The target is a glutaredoxin domain-containing protein from Armatimonadota. The site spans the exposed β-strands of the target and an adjoining loop and helix, and the binder is a 125-residue nanobody. All structures here are computed, and every effect on binding is a prediction drawn from them, not a measurement.

Target sequence: MKILVYSTDWCSDCVRSKRLLKREGLVFQEIDIEEVPHSEDEMKVLNGGSRKIPTILIESESGRDILIEPSDPDLKSALNRHRTNG

Starting nanobody: QVQLVESGGGSVQAGGSLRLSCAASGKDFEILTAGWFRQAPGKEREGVAALLTWPGSTYYADSVKGRFTVSLDNAKNTVYLQMNSLKPEDTALYYCAARVDGETVTITAKGYDYWGQGTQVTVSA

Numbering is sequential along each chain, not by antibody convention. Substitutions are always in the nanobody, and each round begins from the parent sequence, the best design so far.

## Round 1: Leu52Glu

Leu52, in CDR2, packs against target Leu4, Gln29 and Ile31. Leu52Glu reduces predicted target engagement relative to the parent sequence. No reliable pose emerges, probably because a carboxylate is costly to bury against this largely nonpolar patch.

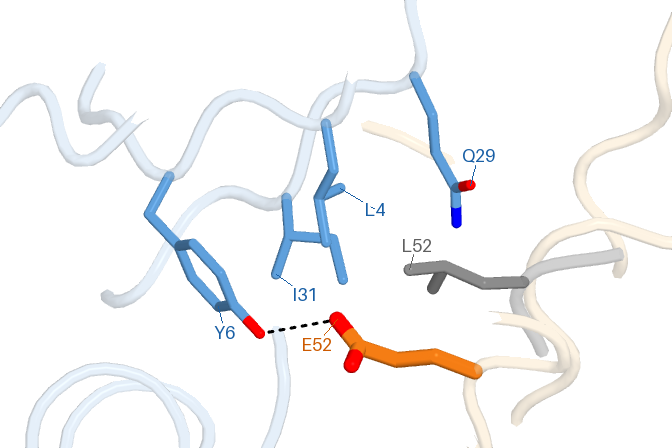
Leu52Glu near target Leu4, Tyr6, Gln29 and Ile31, with the old side chain gray, the new one orange and target residues blue. In every panel, a dashed line is a polar contact in that particular model; the text counts only contacts that most of the models share.

## Round 2: Arg99Gln

Arg99, in CDR3, hydrogen-bonds to the backbone of target Phe28 and rests on Gln29, close to the like charge of Lys22. Arg99Gln seems to leave modelled complex formation about the same, and the parent sequence is kept. The pose shifts and Gln99 makes no lasting contact, while nanobody Pro55 settles on target Leu4 and Leu57. Relief of repulsion and new packing may offset the lost contacts.

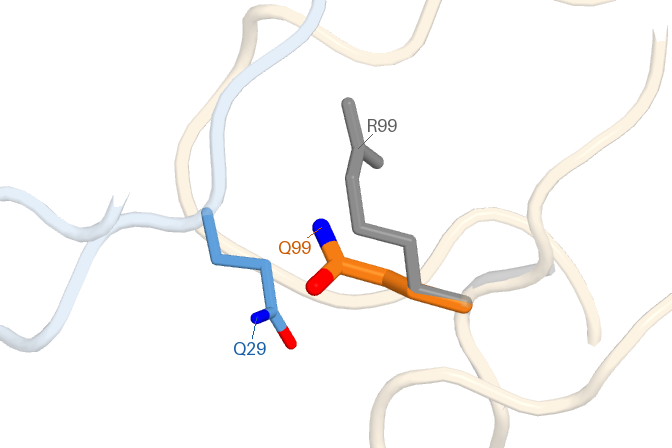
Arg99Gln near target Gln29, with the old binder laid onto the new pose.

## Round 3: Tyr59Ser/Arg99Thr/Thr108Ile

Tyr59, in CDR2, lies against target Ile31, Val36, Ser39 and Glu42. Arg99 contacts target Phe28 and Gln29, and Thr108, in CDR3, grazes target Lys18 and Glu30. With Tyr59Ser/Arg99Thr/Thr108Ile, predicted binding gets worse. The complex has no dependable arrangement. Losing the broad tyrosine ring is a plausible cause, though it is not isolated here.

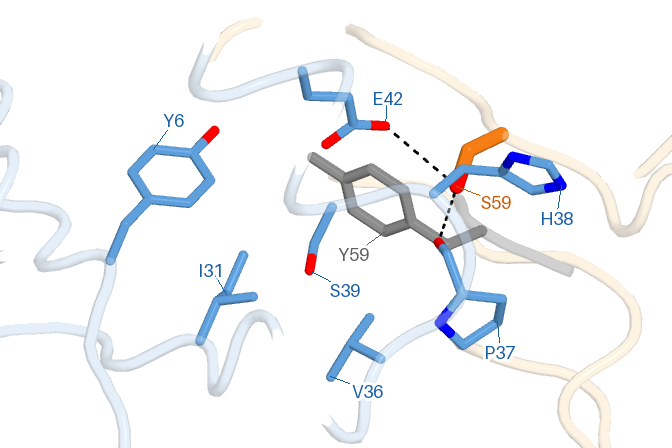
Tyr59Ser near target Ile31, Val36, Ser39 and Glu42.

## Round 4: Leu52Gln/Thr53Arg/Ile107Glu/Tyr112Arg

Leu52 covers the patch around target Leu4, and its neighbor Thr53 brushes target Gln29. In CDR3, Ile107 rests on target Lys22 and Tyr112 just reaches target Val36. Together the substitutions lower predicted engagement. The pose becomes uncertain, perhaps because polar and charged groups replace nonpolar packing.

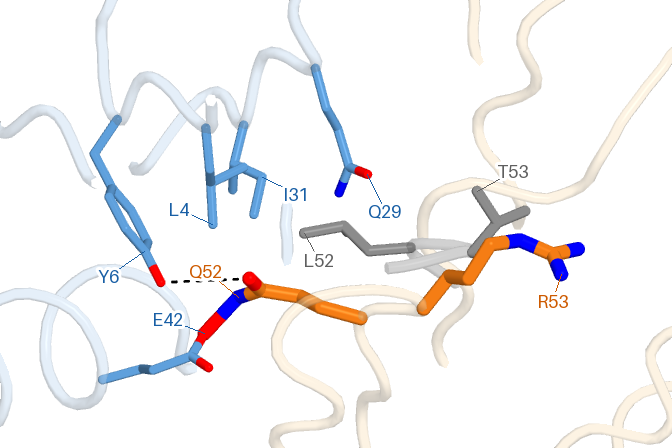
Leu52Gln/Thr53Arg near target Leu4, Gln29, Ile31 and Glu42.

## Round 5: Leu52Ile

Leu52, against target Leu4, Gln29 and Ile31, is exchanged for its isomer. Leu52Ile probably disfavors the modelled complex. No convincing pose is found. Since size and hydrophobicity are preserved, branching close to the backbone may be a poor fit here.

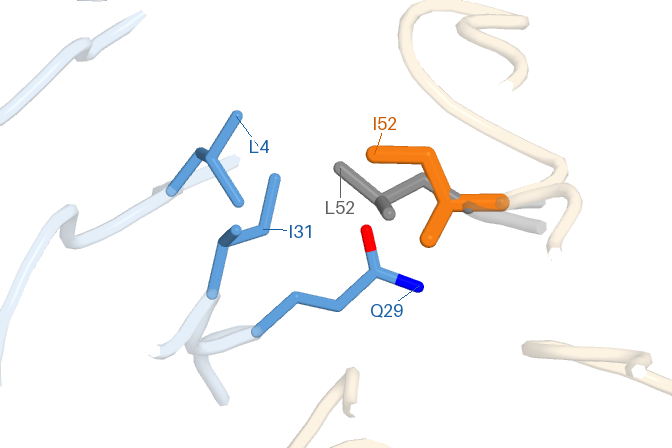
Leu52Ile near target Leu4, Gln29 and Ile31.

## Round 6: Val105Phe

Val105, in CDR3, has no consistent contact with the target. With Val105Phe, predicted binding gets better, and the variant becomes the parent sequence. In a shifted pose, Phe105 packs against target Ile31 and Val36, and both it and nanobody Glu103 form backbone hydrogen bonds with target Glu30. The ring likely anchors CDR3 on a nonpolar patch, allowing its backbone to pair with the target strand.

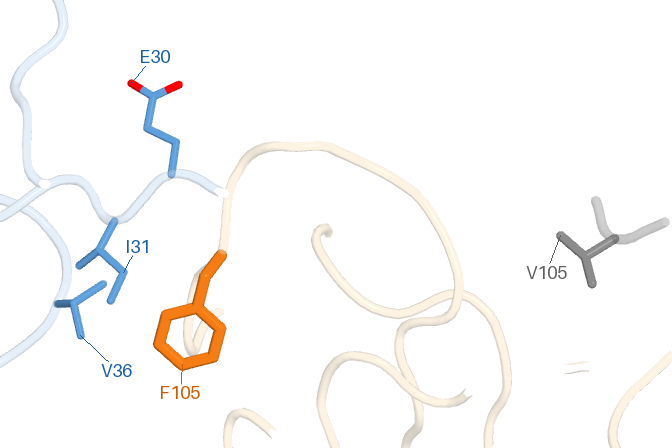
Val105Phe near target Glu30, Ile31 and Val36, with the old binder laid onto the new pose.

## Round 7: Phe105Ile

Phe105 covers target Ile31 and Val36 and pairs with the backbone of target Glu30. Phe105Ile reduces predicted engagement. The pose moves, Ile105 finds no stable partner, and nanobody Glu103 loses its backbone bond too. Like valine, isoleucine apparently lacks the reach or flat surface to anchor the loop.

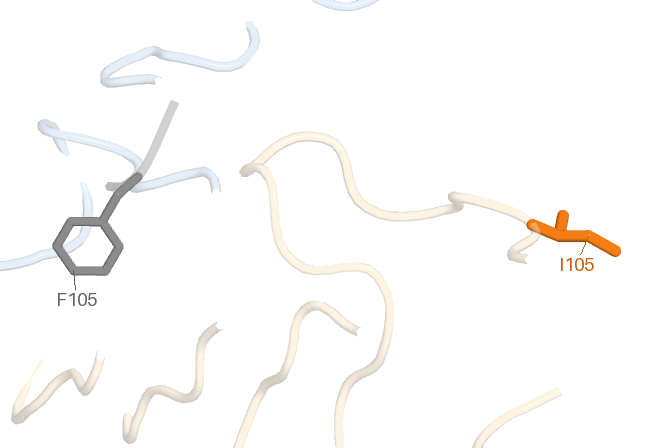
Phe105Ile, with the old binder laid onto the new pose and no target residue close enough to draw.

## Round 8: Leu52Ile/Pro55Phe/Ile107Val

Leu52 now touches target Leu4 and Ile31, Pro55 in CDR2 touches target Leu4 and Leu57, and Ile107 touches target Pro37. Leu52Ile/Pro55Phe/Ile107Val strongly disfavors the modelled complex. No pose can be trusted. Leu52Ile was already suspect, and replacing proline with a bulky ring may further distort CDR2.

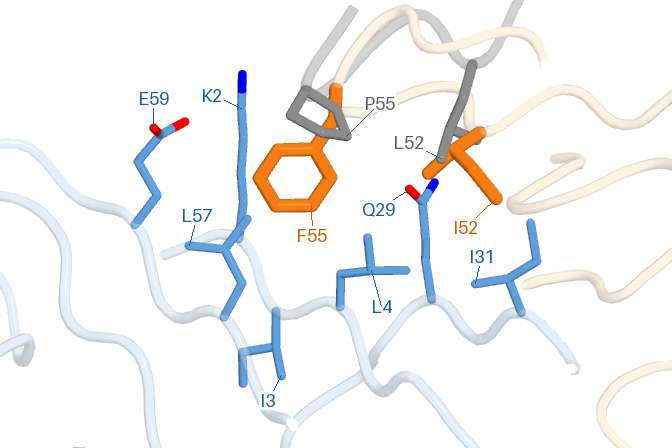
Leu52Ile/Pro55Phe near target Leu4, Gln29, Ile31 and Leu57.

## Round 9: Glu103His

Glu103, in CDR3, forms a salt bridge with target Lys22, leans on Phe28 and pairs with the Glu30 backbone. With Glu103His, predicted binding gets much worse. The nanobody has no well-defined placement. A mostly neutral histidine cannot replace the salt bridge, which may help position the loop.

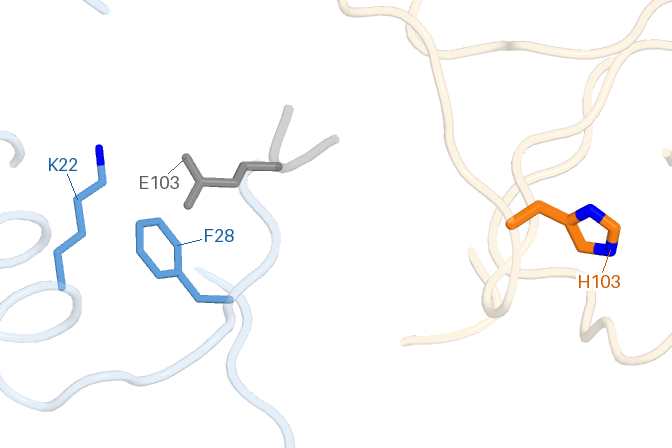
Glu103His near target Lys22 and Phe28, with the variant laid onto the earlier design's pose.

## Round 10: Trp54Tyr

Trp54, in CDR2, spreads over target Lys2, Ile3, Leu4, Leu57 and Glu59, and hydrogen-bonds to the last of these. Trp54Tyr sharply reduces predicted engagement. No credible pose remains. The smaller ring probably cannot both cover this surface and place a hydrogen-bond donor as the indole does.

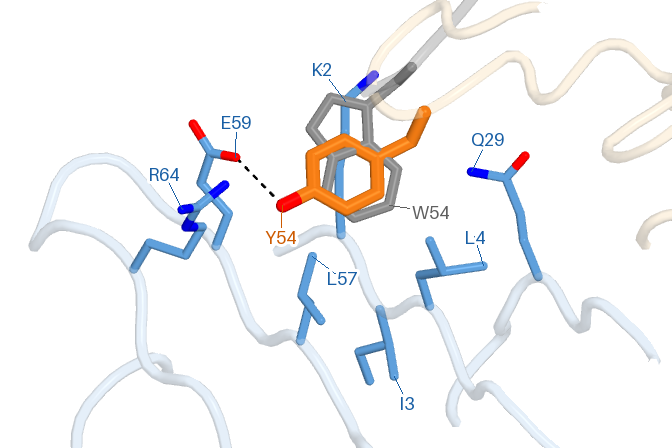
Trp54Tyr near target Lys2, Ile3, Leu4, Leu57 and Glu59.

## Round 11: Glu103Tyr

Glu103 again starts from its contacts with target Lys22, Phe28 and Glu30. Relative to the parent sequence, Glu103Tyr seems to disfavor the modelled complex. Tyr103 keeps the backbone bond and packs against target Val27, but the salt bridge is gone. Both replacements suggest that the charge matters in this pose, with tyrosine's packing perhaps compensating in part.

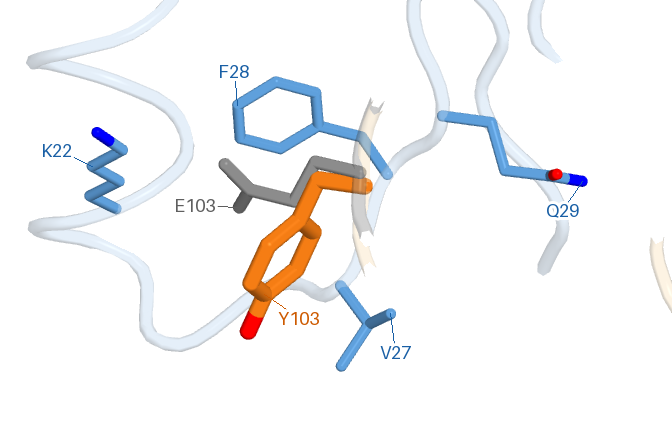
Glu103Tyr near target Lys22, Val27, Phe28 and Gln29.

## Round 12: Tyr59Gln

Tyr59 lies on target Val36, Ser39 and Glu42 and hydrogen-bonds to that glutamate. With Tyr59Gln, predicted binding gets much worse. The pose is no longer reliable. Glutamine can also donate hydrogen bonds, so the ring's shape and packing are likely what is missed.

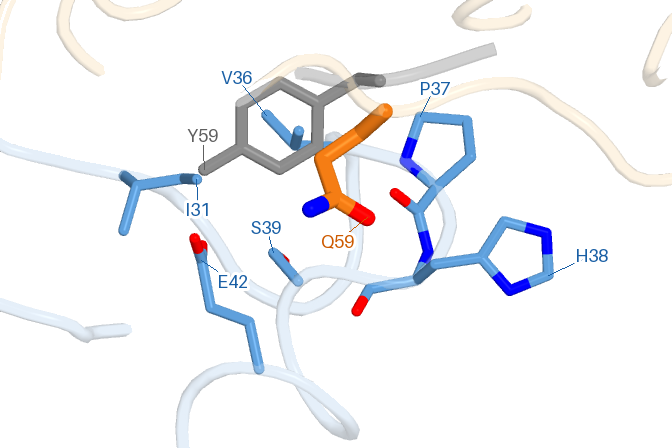
Tyr59Gln near target Ile31, Val36, Ser39 and Glu42.

## Round 13: Thr33Ala/Ile107Leu/Thr108Gly/Ala109Arg

Ile107 rests on target Pro37, while Thr33 in CDR1 and Thr108 and Ala109 in CDR3 make no persistent contact. The combination improves predicted engagement and becomes the parent sequence.

The pose shifts. Leu107 takes over from Phe105 on target Ile31, also covers Val36, and pairs with the backbone of target Glu30 and Asp32. Arg109 forms salt bridges with target Asp9, Glu30 and Asp32, despite nearby Lys18. Gly108 only skims the target, and Ala33 stays clear. Strand pairing and charge complementarity plausibly explain the gain, but no single substitution can be credited.

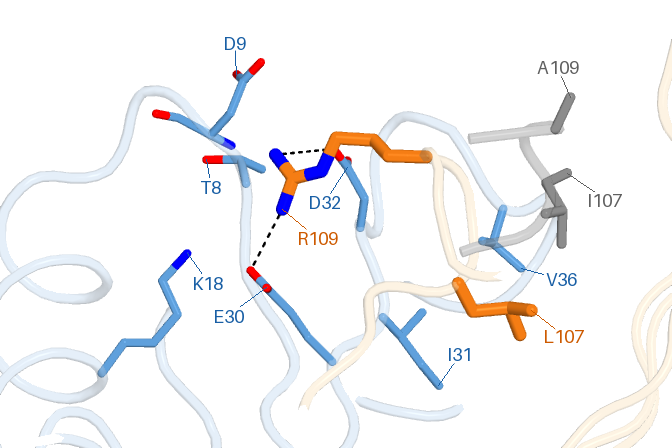
Ile107Leu/Ala109Arg near target Asp9, Glu30, Ile31, Asp32 and Val36, with the old binder laid onto the new pose.

## Round 14: Glu30Lys

The nanobody's own Glu30, in CDR1, has no regular partner on the target. Glu30Lys seems to favor the modelled complex and is carried forward. Lys30 makes no lasting contact either, and Arg109 loses its salt bridge to target Asp9, so the contacts do not explain the gain.

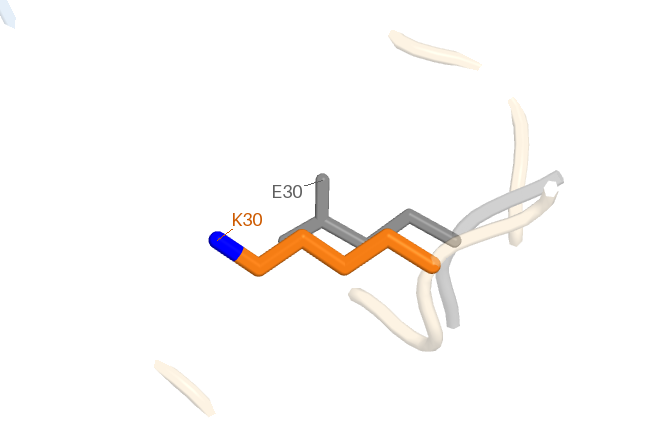
Glu30Lys in the nanobody, with no target residue close enough to draw.

## Round 15: Leu32Glu/Arg99Glu/Tyr112Phe

Leu32, in CDR1, grazes target Gln29, while Arg99 and Tyr112 now make no sustained contact. With Leu32Glu/Arg99Glu/Tyr112Phe, predicted binding gets better, giving a new parent sequence. The substituted positions remain peripheral, but Arg109 gains a hydrogen bond to target Ser7 and packing on Asp32. The effect may be indirect, through the conformation of CDR3.

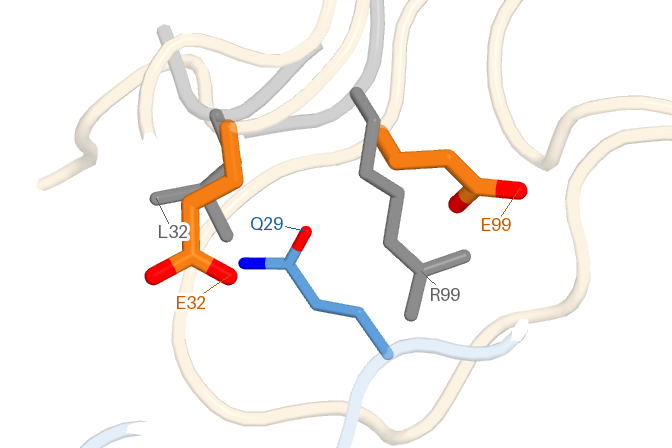
Leu32Glu/Arg99Glu near target Gln29.

## Round 16: Gly102Gln/Glu103Trp/Thr104Gln

In CDR3, Gly102 and Glu103 now only brush the target around Val27, while Thr104 packs against target Phe28 and hydrogen-bonds to its backbone. The substitutions greatly reduce predicted engagement. Gln102 makes no stable contact, Gln104 preserves the threonine's contacts, and Trp103 spreads over target Lys2, Ile3 and Val27 to Gln29. However, Phe105 loses a backbone bond to target Phe28, suggesting that the added bulk disturbs strand pairing.

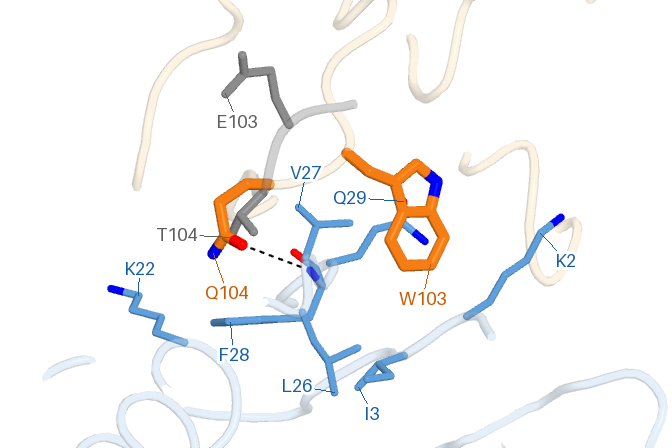
Glu103Trp/Thr104Gln near target Lys2, Ile3, Val27, Phe28 and Gln29.

## Round 17: Leu52Tyr/Tyr59Arg/Gly102Leu

Leu52 rests on target Leu4, Tyr59 spans target Ile31, Val36, Ser39 and Glu42, and Gly102 skims target Val27. Leu52Tyr/Tyr59Arg/Gly102Leu strongly disfavors the modelled complex. No clear pose survives. Positions 52 and 59 have each been sensitive alone, so either could be responsible.

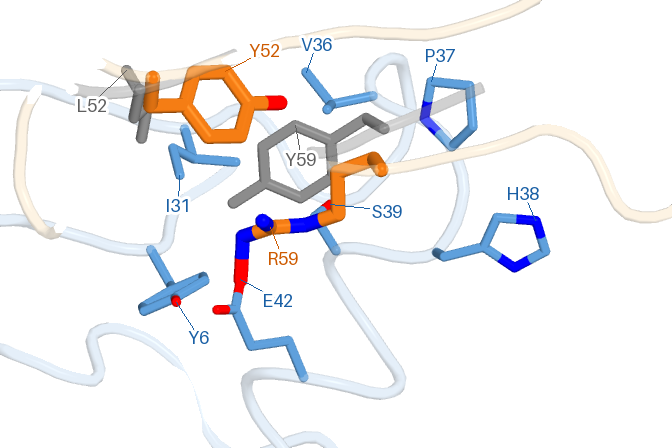
Leu52Tyr/Tyr59Arg near target Tyr6, Ile31, Val36 and Glu42.

## Round 18: Tyr59His/Thr104Asn/Thr106Ile/Arg109Ser

Tyr59 hydrogen-bonds to target Glu42, Thr104 to the target Phe28 backbone, and Thr106 in CDR3 to target Glu30, while Arg109 bridges target Glu30 and Asp32. With all four replaced, predicted binding gets much worse. Asn104 keeps its bond, but His59 loses target Ile31 and Glu42, Ile106 only packs, and Ser109 trades the salt bridges for a backbone bond to target Glu35. Phe105 also loses its bond to target Phe28. The accumulated loss of polar contacts is the likely cause.

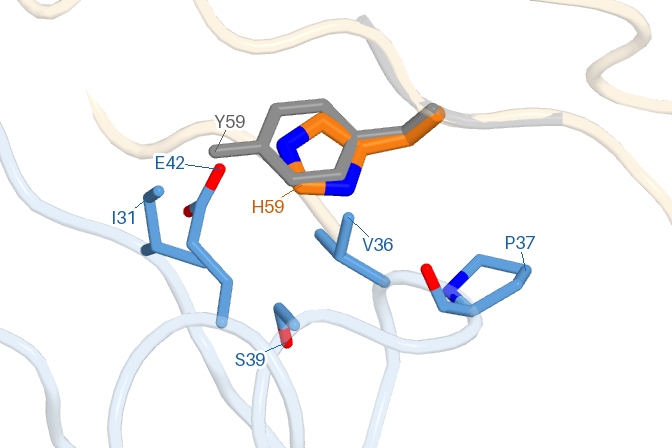
Tyr59His near target Ile31, Val36, Pro37, Ser39 and Glu42.

## Round 19: Gly108Thr

Gly108 lightly touches target Asp32, Glu35 and Val36. Gly108Thr reduces predicted engagement. Thr108 packs against target Glu35, but Leu52, Tyr59 and Arg109 lose contact with target Leu4, Ile31 and Ser7, respectively. Glycine's small size or flexibility probably lets the surrounding residues seat properly.

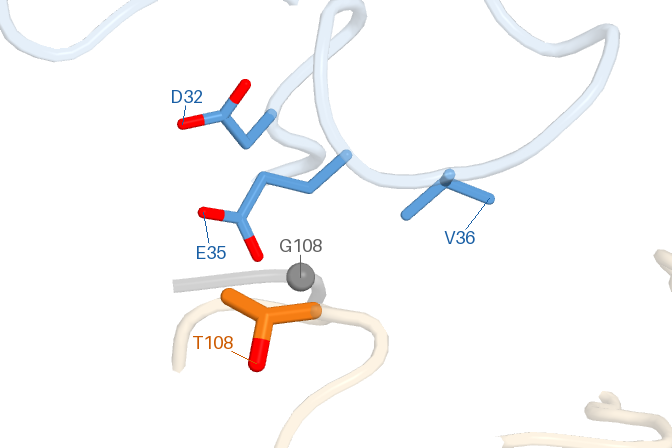
Gly108Thr near target Asp32, Glu35 and Val36.

## What the target asks of a binder

The best design is that of round 15, carrying Glu30Lys/Leu32Glu/Thr33Ala/Arg99Glu/Val105Phe/Ile107Leu/Thr108Gly/Ala109Arg/Tyr112Phe. Its predicted binding is far better than that of the starting nanobody, although confidence in the modelled interface is moderate.

Final sequence: QVQLVESGGGSVQAGGSLRLSCAASGKDFKIEAAGWFRQAPGKEREGVAALLTWPGSTYYADSVKGRFTVSLDNAKNTVYLQMNSLKPEDTALYYCAAEVDGETFTLGRKGFDYWGQGTQVTVSA

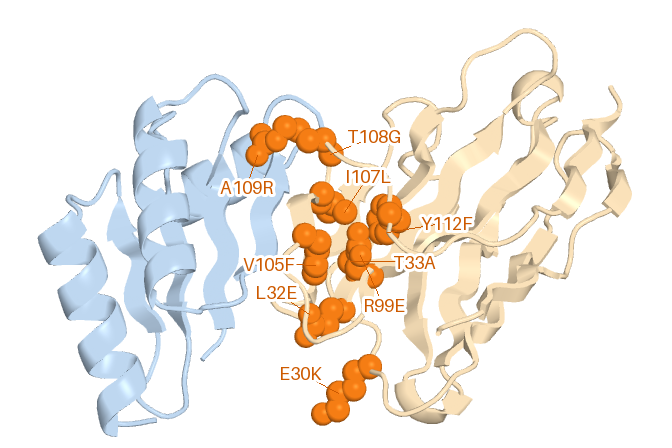
The whole final complex, with the target pale blue, the binder pale orange and side chains that differ from the start as orange spheres.

In CDR2, the predictions favor leucine at 52 against target Leu4, tryptophan at 54 across the surrounding sheet, and tyrosine at 59 between target Ile31, Val36 and Glu42. In CDR3, they favor a backbone that pairs with the target strand from Phe28 to Asp32. The best design supports this with Phe105, hydrogen-bonding threonines at 104 and 106, Leu107 on target Ile31 and Val36, a compact Gly108, and a positive Arg109 facing target Glu30 and Asp32.

The predictions argue against burying charge at 52, replacing the rings at 54, 59 or 105, putting aromatic residues at 103, and enlarging 108. Even conservative exchanges can be costly, and an extra contact appears to be worth little if it disturbs the strand pairing or the CDR2 anchors.